User: The target is a RidA family protein from Alphaproteobacteria.

Target sequence: MSEAGRDRLRVTTGAPWEDLVAYRRAVRVGDQVFVAGTVAVDDAGQPFAPGDAGAQASRCLEIIAQALEKAGSHISHVVRTRLFVIDMSLETQRAVGQAHRKVFADFPPACSMIGVAALAGPDFIIEIEADAVIPPGA

Starting nanobody: QVQLQESGGGLVQPGGSLRLSCAASGFTLRYYTMRWYRQAPGEEREFVAFIMVLFGTTNYADSVKGRFTISRDNGKNTLYLQMNSLKPEDTAVYFCVAKFGSEPESWGQGTQVTVSS

Predicted complex (target, then binder):
């Protein structure tokens, strides 16, 4: 099958949910990369660090960074993050904010942190999505 | 300007160990993806190990899993490859490779590892 006329790169992790609900880990269109909403899972697809918002945020960003690398991009190209959190307590805000800062201190994106009623499973405290723009001449 | 200098290669008996070093200059490792490749005479270069430095995420070729460990020293701007349980088929020139974003890869000159009895 020819890819002529299609200029999109779709990154997969092989996760069964990708085919079941028709999504991909990331989609690249030209210099733009859109990374799917990401929850903290280990390599076996099980919840990572239940109850630890900071560890989950860091794990989400790790998965996002891996997806960006597969798309020919890099975590420093991220221009937008959206942080969807359960229970917007001050403790959660601080833990998530610190994990975000650790990654983005030198390349801060536009960021939203939004309290939500639920995520796709009871062990997930945070879901993160990210958009990247690859710089010219890259 | 990224510069990479490998060291620590040598002759070792089967079952032995070596630790390769890759000293980096002209950049800090924090945001880089670092890799080891190897090339035996007459063969194409082969992926060995990968680290995404910011997160500590690692990945390995199946042929070295459980025997080799990629790591870094936070204070020395240096990448390491610990090679245990070495086999004759691990004989090769080992190259350190750095990649930042969409920039071209930067390669070291390589260090020879020879495993023979």
């Amino acid at each position: 099958m020819s890819e002529a006329g299609r200029d999109r790169l779709r990154v997969t992790t092989g996760a069964p949910w990708e085919d079941l609900v028709a999504y991909r880990r990331a989609v690249r269109v030209g210099d733009q990369v859109f990374v799917a909403g990401t929850v903290a899972v280990d390599d076996a697809g099980q919840p990572f660090a239940p109850g630890d918002a900071g560890a989950q945020a860091s794990r989400c960003l790790e998965i996002i960074a891996q997806a960006l690398e597969k798309a020919g991009s890099h975590i420093s190209h991220v221009v937008r993050t959206r942080l969807f959190v359960i229970d917007m307590s001050l403790e959660t805000q601080r833990a998530v904010g610190q994990a975000h800062r650790k990654v983005f201190a030198d390349f801060p994106p536009a960021c939203s942190m939004i309290g939500v009623a639920a995520l796709a499973g009871p062990d997930f405290i945070i879901e993160i999505e990210a958009d990247a723009v690859i710089p010219p001449g890259a | 300007q990224v510069q990479l200098q490998e060291s620590g290669g040598g002759l070792v008996q089967p079952g032995g160990s070596l630790r390769l070093s890759c000293a980096a200059s002209g950049f800090t490792l924090r945001y880089y993806t670092m890799r080891w490749y190897r090339q035996a005479p007459g063969e194409e270069r082969e992926f060995v190990a990968f680290i995404m430095v910011l997160f500590g995420t690692t990945n390995y070729a199946d042929s070295v899993k459980g025997r080799f460990t990629i790591s870094r020293d936070n204070g020395k701007n240096t990448l390491y490859l610990q090679m245990n349980s070495l086999k004759p088929e691990d004989t090769a020139v080992y190259f350190c490779v750095a990649k930042f974003g969409s920039e071209p890869e930067s390669w070291g000159q390589g260090t020879q590892v020879t495993v023979s009895s």

All structures and binding effects discussed here are computed predictions, not measurements.

What happens with Arg30Glu in the nanobody's CDR1, numbering each chain sequentially?

Model: This mutant is predicted to bind worse, so the starting design remains the template for further changes. Arg30 hydrogen-bonds to the backbone of target Lys102. Glutamate cannot donate such a bond, which may be why the mutant has no reliable placement on the target.

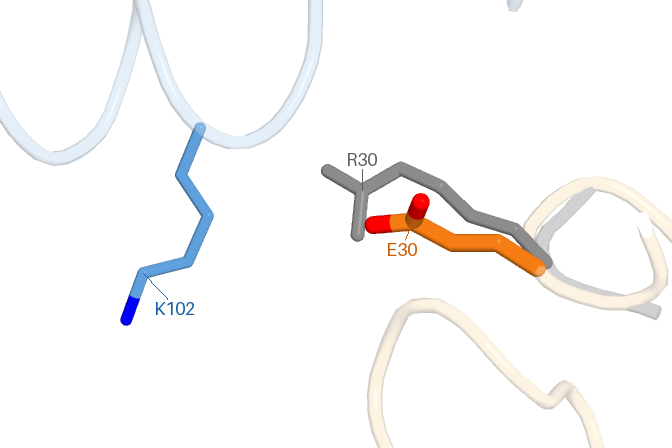
Arg30Glu beside target Lys102, with the old side chain gray, the new one orange and target residues blue. The close-ups each come from a single predicted structure, whose polar contacts are dashed; a bond that most other predictions lack is treated as absent in the text.

User: What about Tyr31Met and Arg35Tyr in CDR1, with Lys99Arg in CDR3?

Model: The mutant ranks far higher and becomes the template. Positions 35 and 99 previously make no steady contact. Now Tyr35 hydrogen-bonds to target Glu69, while Arg99 forms a salt bridge with it and bonds to the target backbone at Glu69 and Ser73. Met31 gives up target Asp106 but keeps the contacts with His74 and Phe107.

The nanobody also shifts, bringing its Phe50 against target Glu69 and its Gly101 into a backbone bond with target Ser76. Surrounding Glu69 with partners plausibly drives the gain, though no single change can be credited.

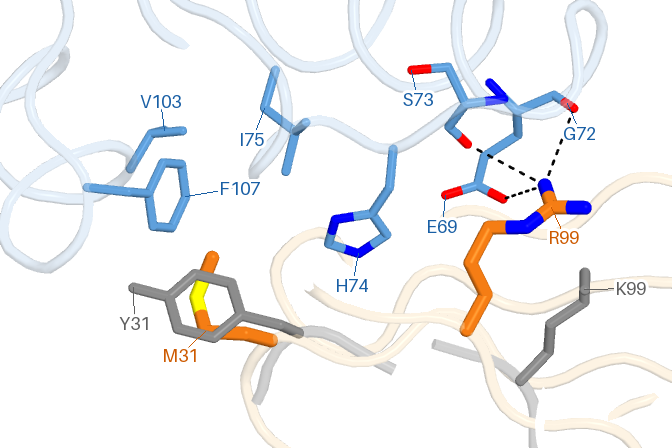
Tyr31Met and Lys99Arg near target Glu69, Ser73, His74 and Phe107.

User: How do Thr33Ser in CDR1 and Phe100Gln in CDR3 fare?

Model: They are predicted to weaken binding greatly and are dropped. In the template, Thr33 hydrogen-bonds to and rests against target Glu69, while Phe100 lies against target His74 and Ser76. Both changes remove nonpolar surface, but the mutant's placement is too uncertain to show which matters.

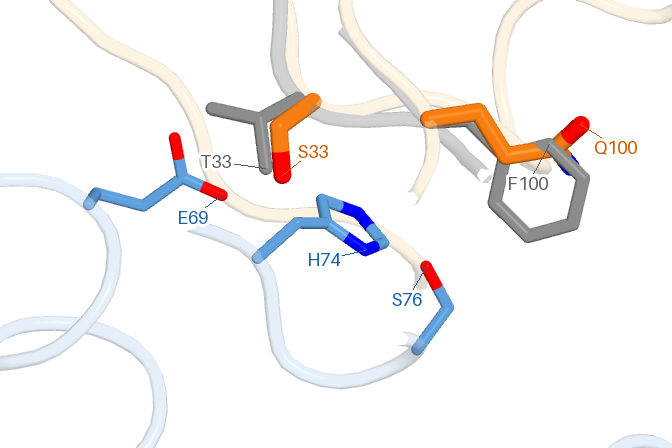
Thr33Ser and Phe100Gln overlaid on the template's pose, near target Glu69, His74 and Ser76.

User: And Phe50Thr in CDR2, with Phe100His and Gly101Ser?

Model: This mutant ranks far lower, so the template stays. Phe50 covers target Gln66 and Glu69, Phe100 meets target His74 and Ser76, and the Gly101 backbone bonds to target Ser76 and His77. No convincing complex emerges for the mutant, perhaps because it loses aromatic packing or a backbone shape that glycine allows.

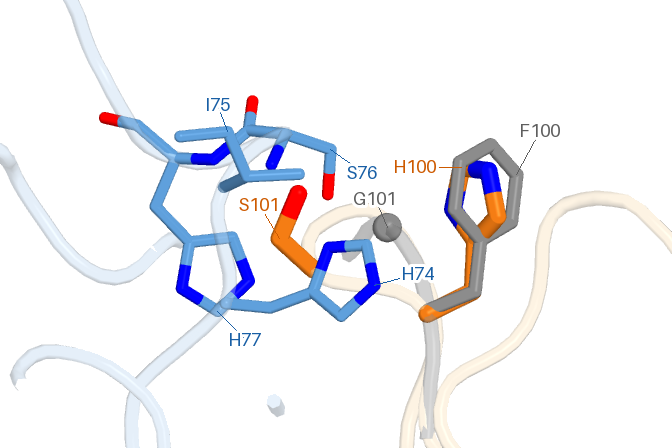
Phe100His and Gly101Ser overlaid on the template's pose, beside target His74 through His77.

User: What does Thr57Ser do in CDR2?

Model: It is expected to help, and this mutant becomes the template. Both side chains hydrogen-bond to Glu62 on a target helix, but serine also nestles against it. Shedding the methyl group may let the hydroxyl fit more closely.

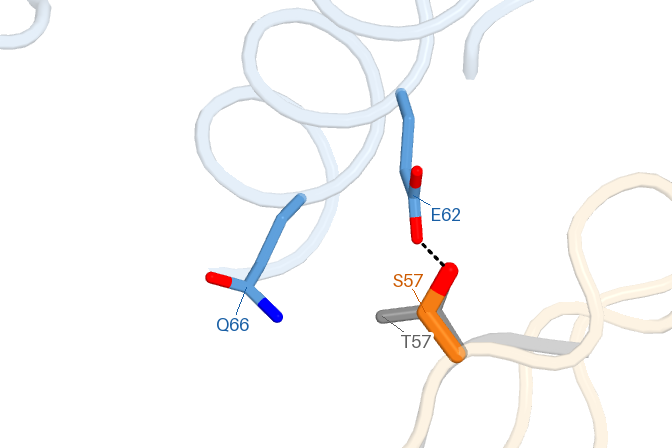
Thr57Ser beside target Glu62 and Gln66.

User: Suppose Met52Ile in CDR2 is paired with Arg99Lys?

Model: The pair is predicted to strengthen binding, and both changes join the template. Ile52 touches the same target residues as methionine: Ala65, Gln66 and Glu69. Lys99, the starting residue restored, keeps the salt bridge to target Glu69 and bonds to the target backbone at Gly72 and Ser73.

Nearby, the nanobody's Ser57 and Thr58 backbone gain hydrogen bonds to target Gln66. CDR2 may sit more snugly around the shorter, branched isoleucine, but the two changes' effects cannot be separated.

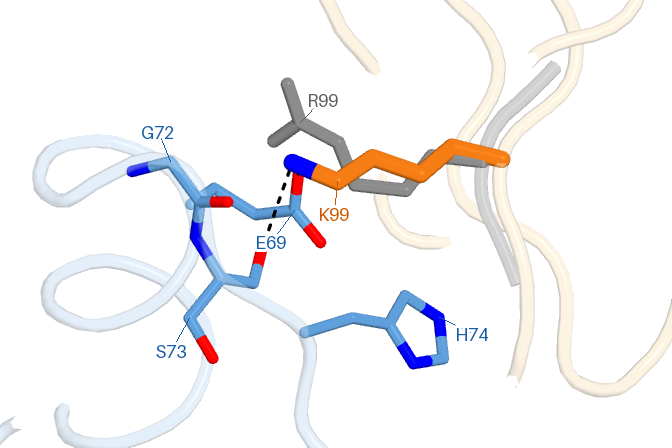
Arg99Lys among target Glu69, Gly72, Ser73 and His74.

User: What comes of Phe100Thr?

Model: It ranks about the same, and the template keeps phenylalanine. Phe100 now leans on target Phe107, whereas threonine only grazes target His74 and Ser76. The nanobody also loses contacts from Lys99 to target Gly72 and His74, and from Ser102 to target Pro135. These contacts and the ring itself appear dispensable.

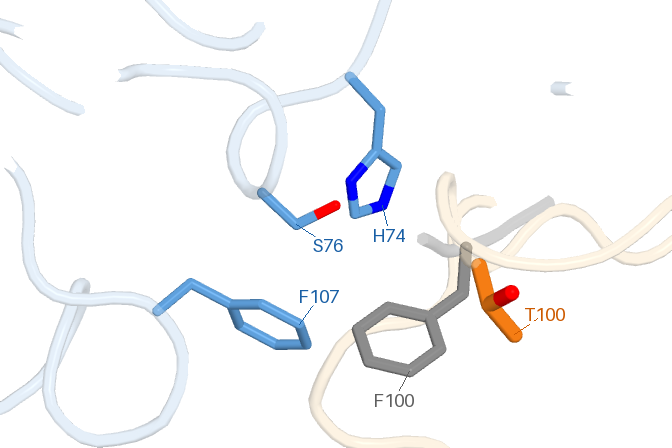
Phe100Thr near target His74, Ser76 and Phe107.

User: How about Ser57Glu, with Glu103Gln in CDR3?

Model: This mutant is expected to be a much weaker binder and is set aside. Ser57 bonds to target Glu62 and Gln66, while Glu103 merely brushes the target's C-terminal end. A negative charge beside target Glu62 is the likelier problem, though the paired changes and an uncertain pose leave that unconfirmed.

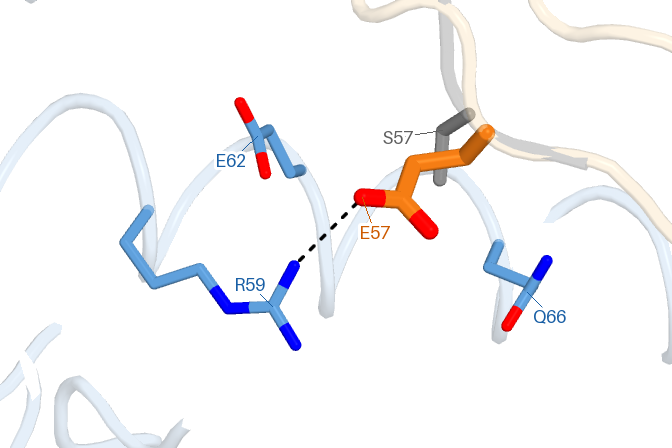
Ser57Glu near target Arg59, Glu62 and Gln66.

User: What if Ser57Thr restores the original residue?

Model: The reversal is expected to hurt, so serine stays. Threonine keeps the hydrogen bond to target Glu62 but only rests against Gln66. That target glutamine also loses its contacts with the nanobody's Phe50 and Thr58, again suggesting that the methyl group hinders a close fit.

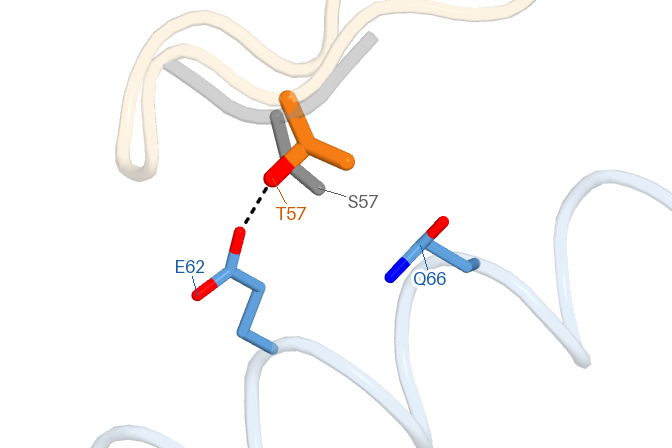
Ser57Thr beside target Glu62 and Gln66.

User: And the neighboring change, Thr58Asn?

Model: Predicted binding is essentially unchanged, and Thr58 is retained. This position bonds to target Gln66 through its backbone, which either residue can supply. An added backbone bond from the nanobody's Lys99 to target His74 brings no clear benefit.

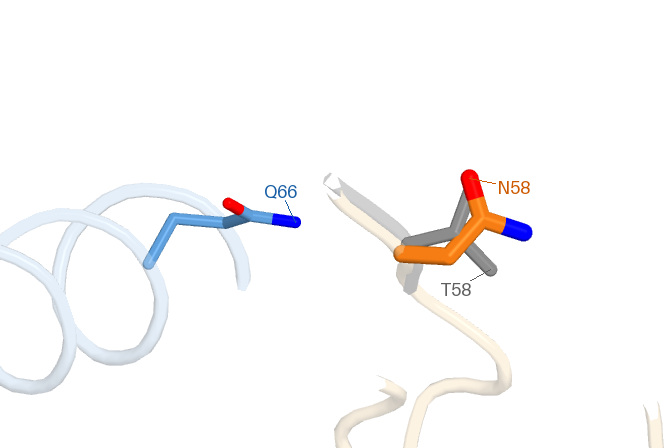
Thr58Asn beside target Gln66.

User: What do Phe50Arg, Phe100Lys and Gly101Glu do together?

Model: They are predicted to weaken binding sharply and are not kept. Charged side chains replace the rings lying on target Gln66, Glu69 and Phe107, and the glycine bonded to target Ser76 and His77. Burying those charges could be costly, but there is no dependable pose to confirm it.

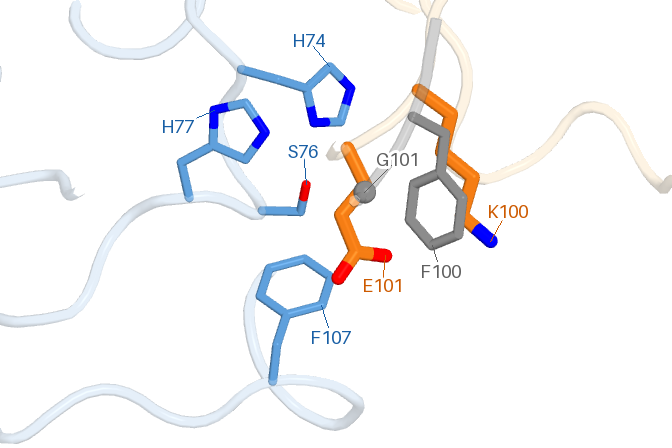
Phe100Lys and Gly101Glu near target His74, Ser76, His77 and Phe107.

User: How does a mutant with Tyr35Leu, Ser57Val and Asn59Arg compare?

Model: It ranks far lower, leaving the template as it is. Leucine and valine lack the hydroxyls that link Tyr35 to target Glu69 and Ser57 to target Glu62 and Gln66. Asn59, in CDR2, only skims target Gln66 and Lys70. Lost hydrogen bonds or arginine's charge near that lysine might explain why the mutant has no well-defined position.

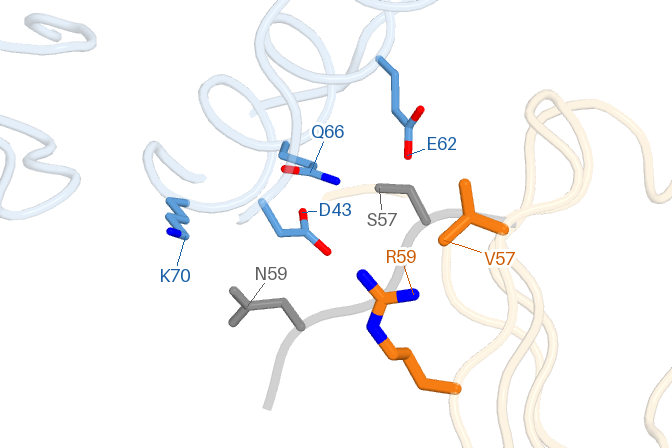
Ser57Val and Asn59Arg with target Asp43, Glu62, Gln66 and Lys70.

User: What about Phe50Thr alone?

Model: The mutant is predicted to bind far worse, so Phe50 stays. Threonine is probably too small to replace the ring across target Gln66 and Glu69, and the complex becomes uncertain. This change could by itself account for the earlier result with Phe100His and Gly101Ser, though that does not show those two are harmless.

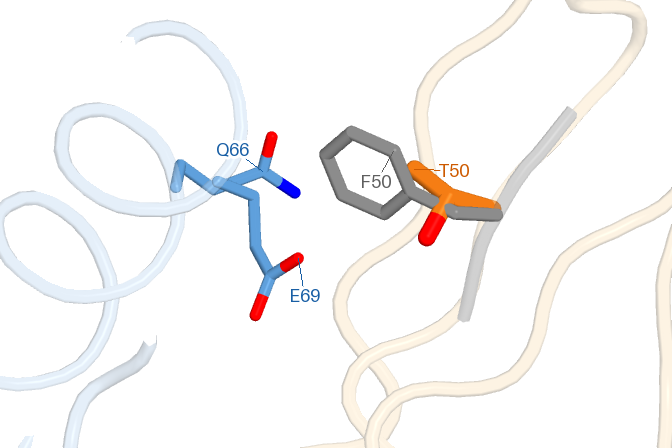
Phe50Thr overlaid on the template's pose, beside target Gln66 and Glu69.

User: And Ser57Tyr, with Ser102Thr and Pro104Leu in CDR3?

Model: These are expected to hurt considerably and are discarded. Ser57 fits against target Glu62, Ser102 touches target Pro135, and Pro104 hardly reaches target Gly137. Tyrosine may crowd the helix, or losing proline may loosen CDR3, but no trustworthy pose settles the question.

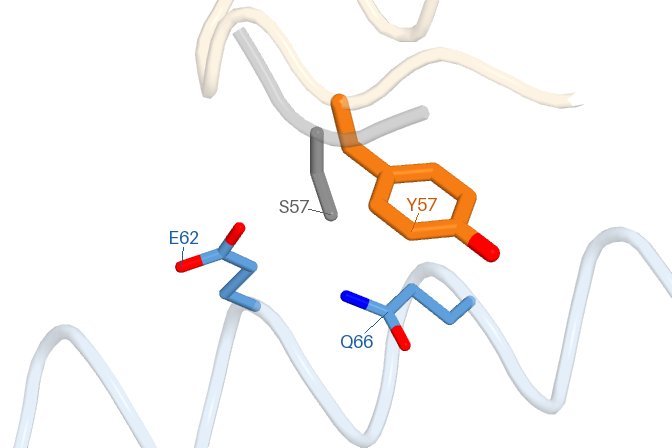
Ser57Tyr beside target Glu62 and Gln66.

User: What happens with Phe55Ser and Ser57Asn, both in CDR2?

Model: The result is expected to be a far weaker binder, and the template holds. Phe55 covers a largely nonpolar patch formed by target Leu61, Glu62, Ala65 and Val103. Serine cannot fill that space, and asparagine may not reproduce Ser57's bonds to target Glu62 and Gln66. Either could explain why this mutant cannot be placed reliably.

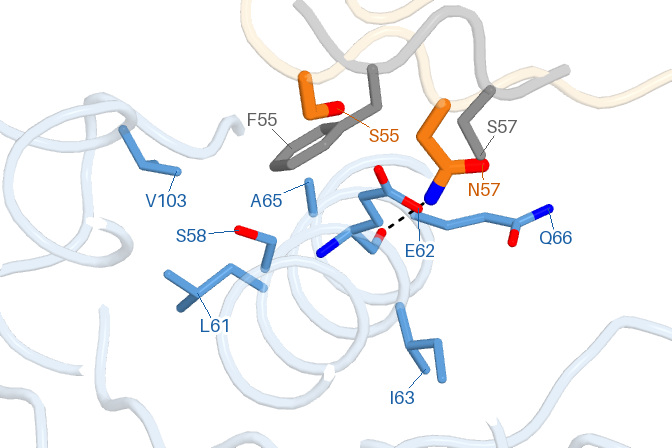
Phe55Ser and Ser57Asn near target Leu61, Glu62, Ala65, Gln66 and Val103.

User: How does Ile52Phe fare?

Model: It ranks much lower and is not adopted. Isoleucine lies on target Ala65, Gln66 and Glu69, whereas phenylalanine meets Glu62 and Ala65 in a shifted pose. The nanobody's Thr33 and Tyr35 both lose their hydrogen bonds to target Glu69, and a new salt bridge from its Arg30 to target Asp106 does not compensate. The ring seems too bulky for a site that accepts methionine or isoleucine.

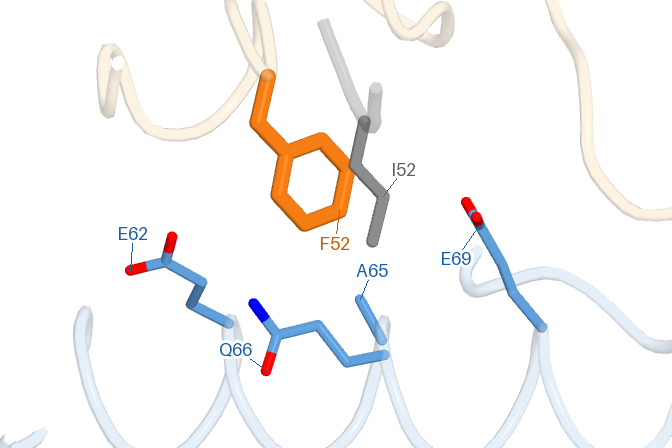
Ile52Phe beside target Glu62, Ala65, Gln66 and Glu69.

User: Which design ranks highest overall?

Model: The template carrying Tyr31Met, Arg35Tyr, Met52Ile and Thr57Ser, with position 99 back to lysine. It is predicted to bind far better than the starting nanobody, and its interface is modeled with confidence.

Final sequence: QVQLQESGGGLVQPGGSLRLSCAASGFTLRMYTMYWYRQAPGEEREFVAFIIVLFGSTNYADSVKGRFTISRDNGKNTLYLQMNSLKPEDTAVYFCVAKFGSEPESWGQGTQVTVSS

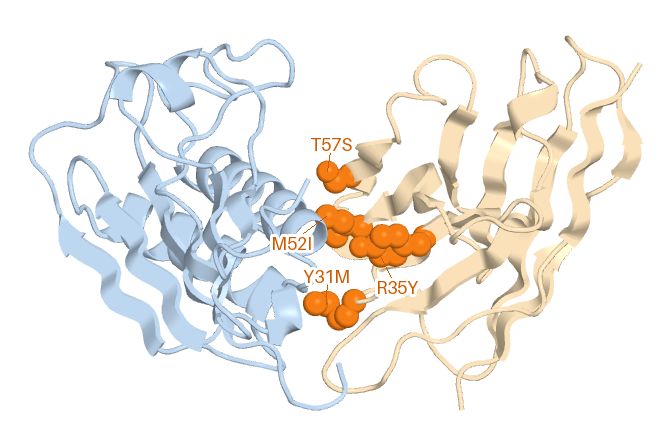
The final complex, with the target pale blue, the nanobody pale orange and side chains that differ from the start as orange spheres.

User: What does this target want from a binder?

Model: The predictions favor surrounding target Glu69 with hydroxyls from binder positions 33 and 35 and a positive charge at 99. Along the same helix, they favor an aromatic ring at binder position 50, a medium-sized nonpolar side chain at 52 and a small serine at 57. A large hydrophobic residue at 55 also looks useful, although the evidence there, as at 33, 35 and 99, comes from combined changes.

They also support keeping the binder's Arg30 for the target Lys102 backbone and, less certainly, its Gly101 for target Ser76 and His77. Binder positions 58 and 100 show some tolerance. The changes they disfavor are reversing the charge at 30, shrinking 50, putting a ring at 52 and adding even a methyl group at 57.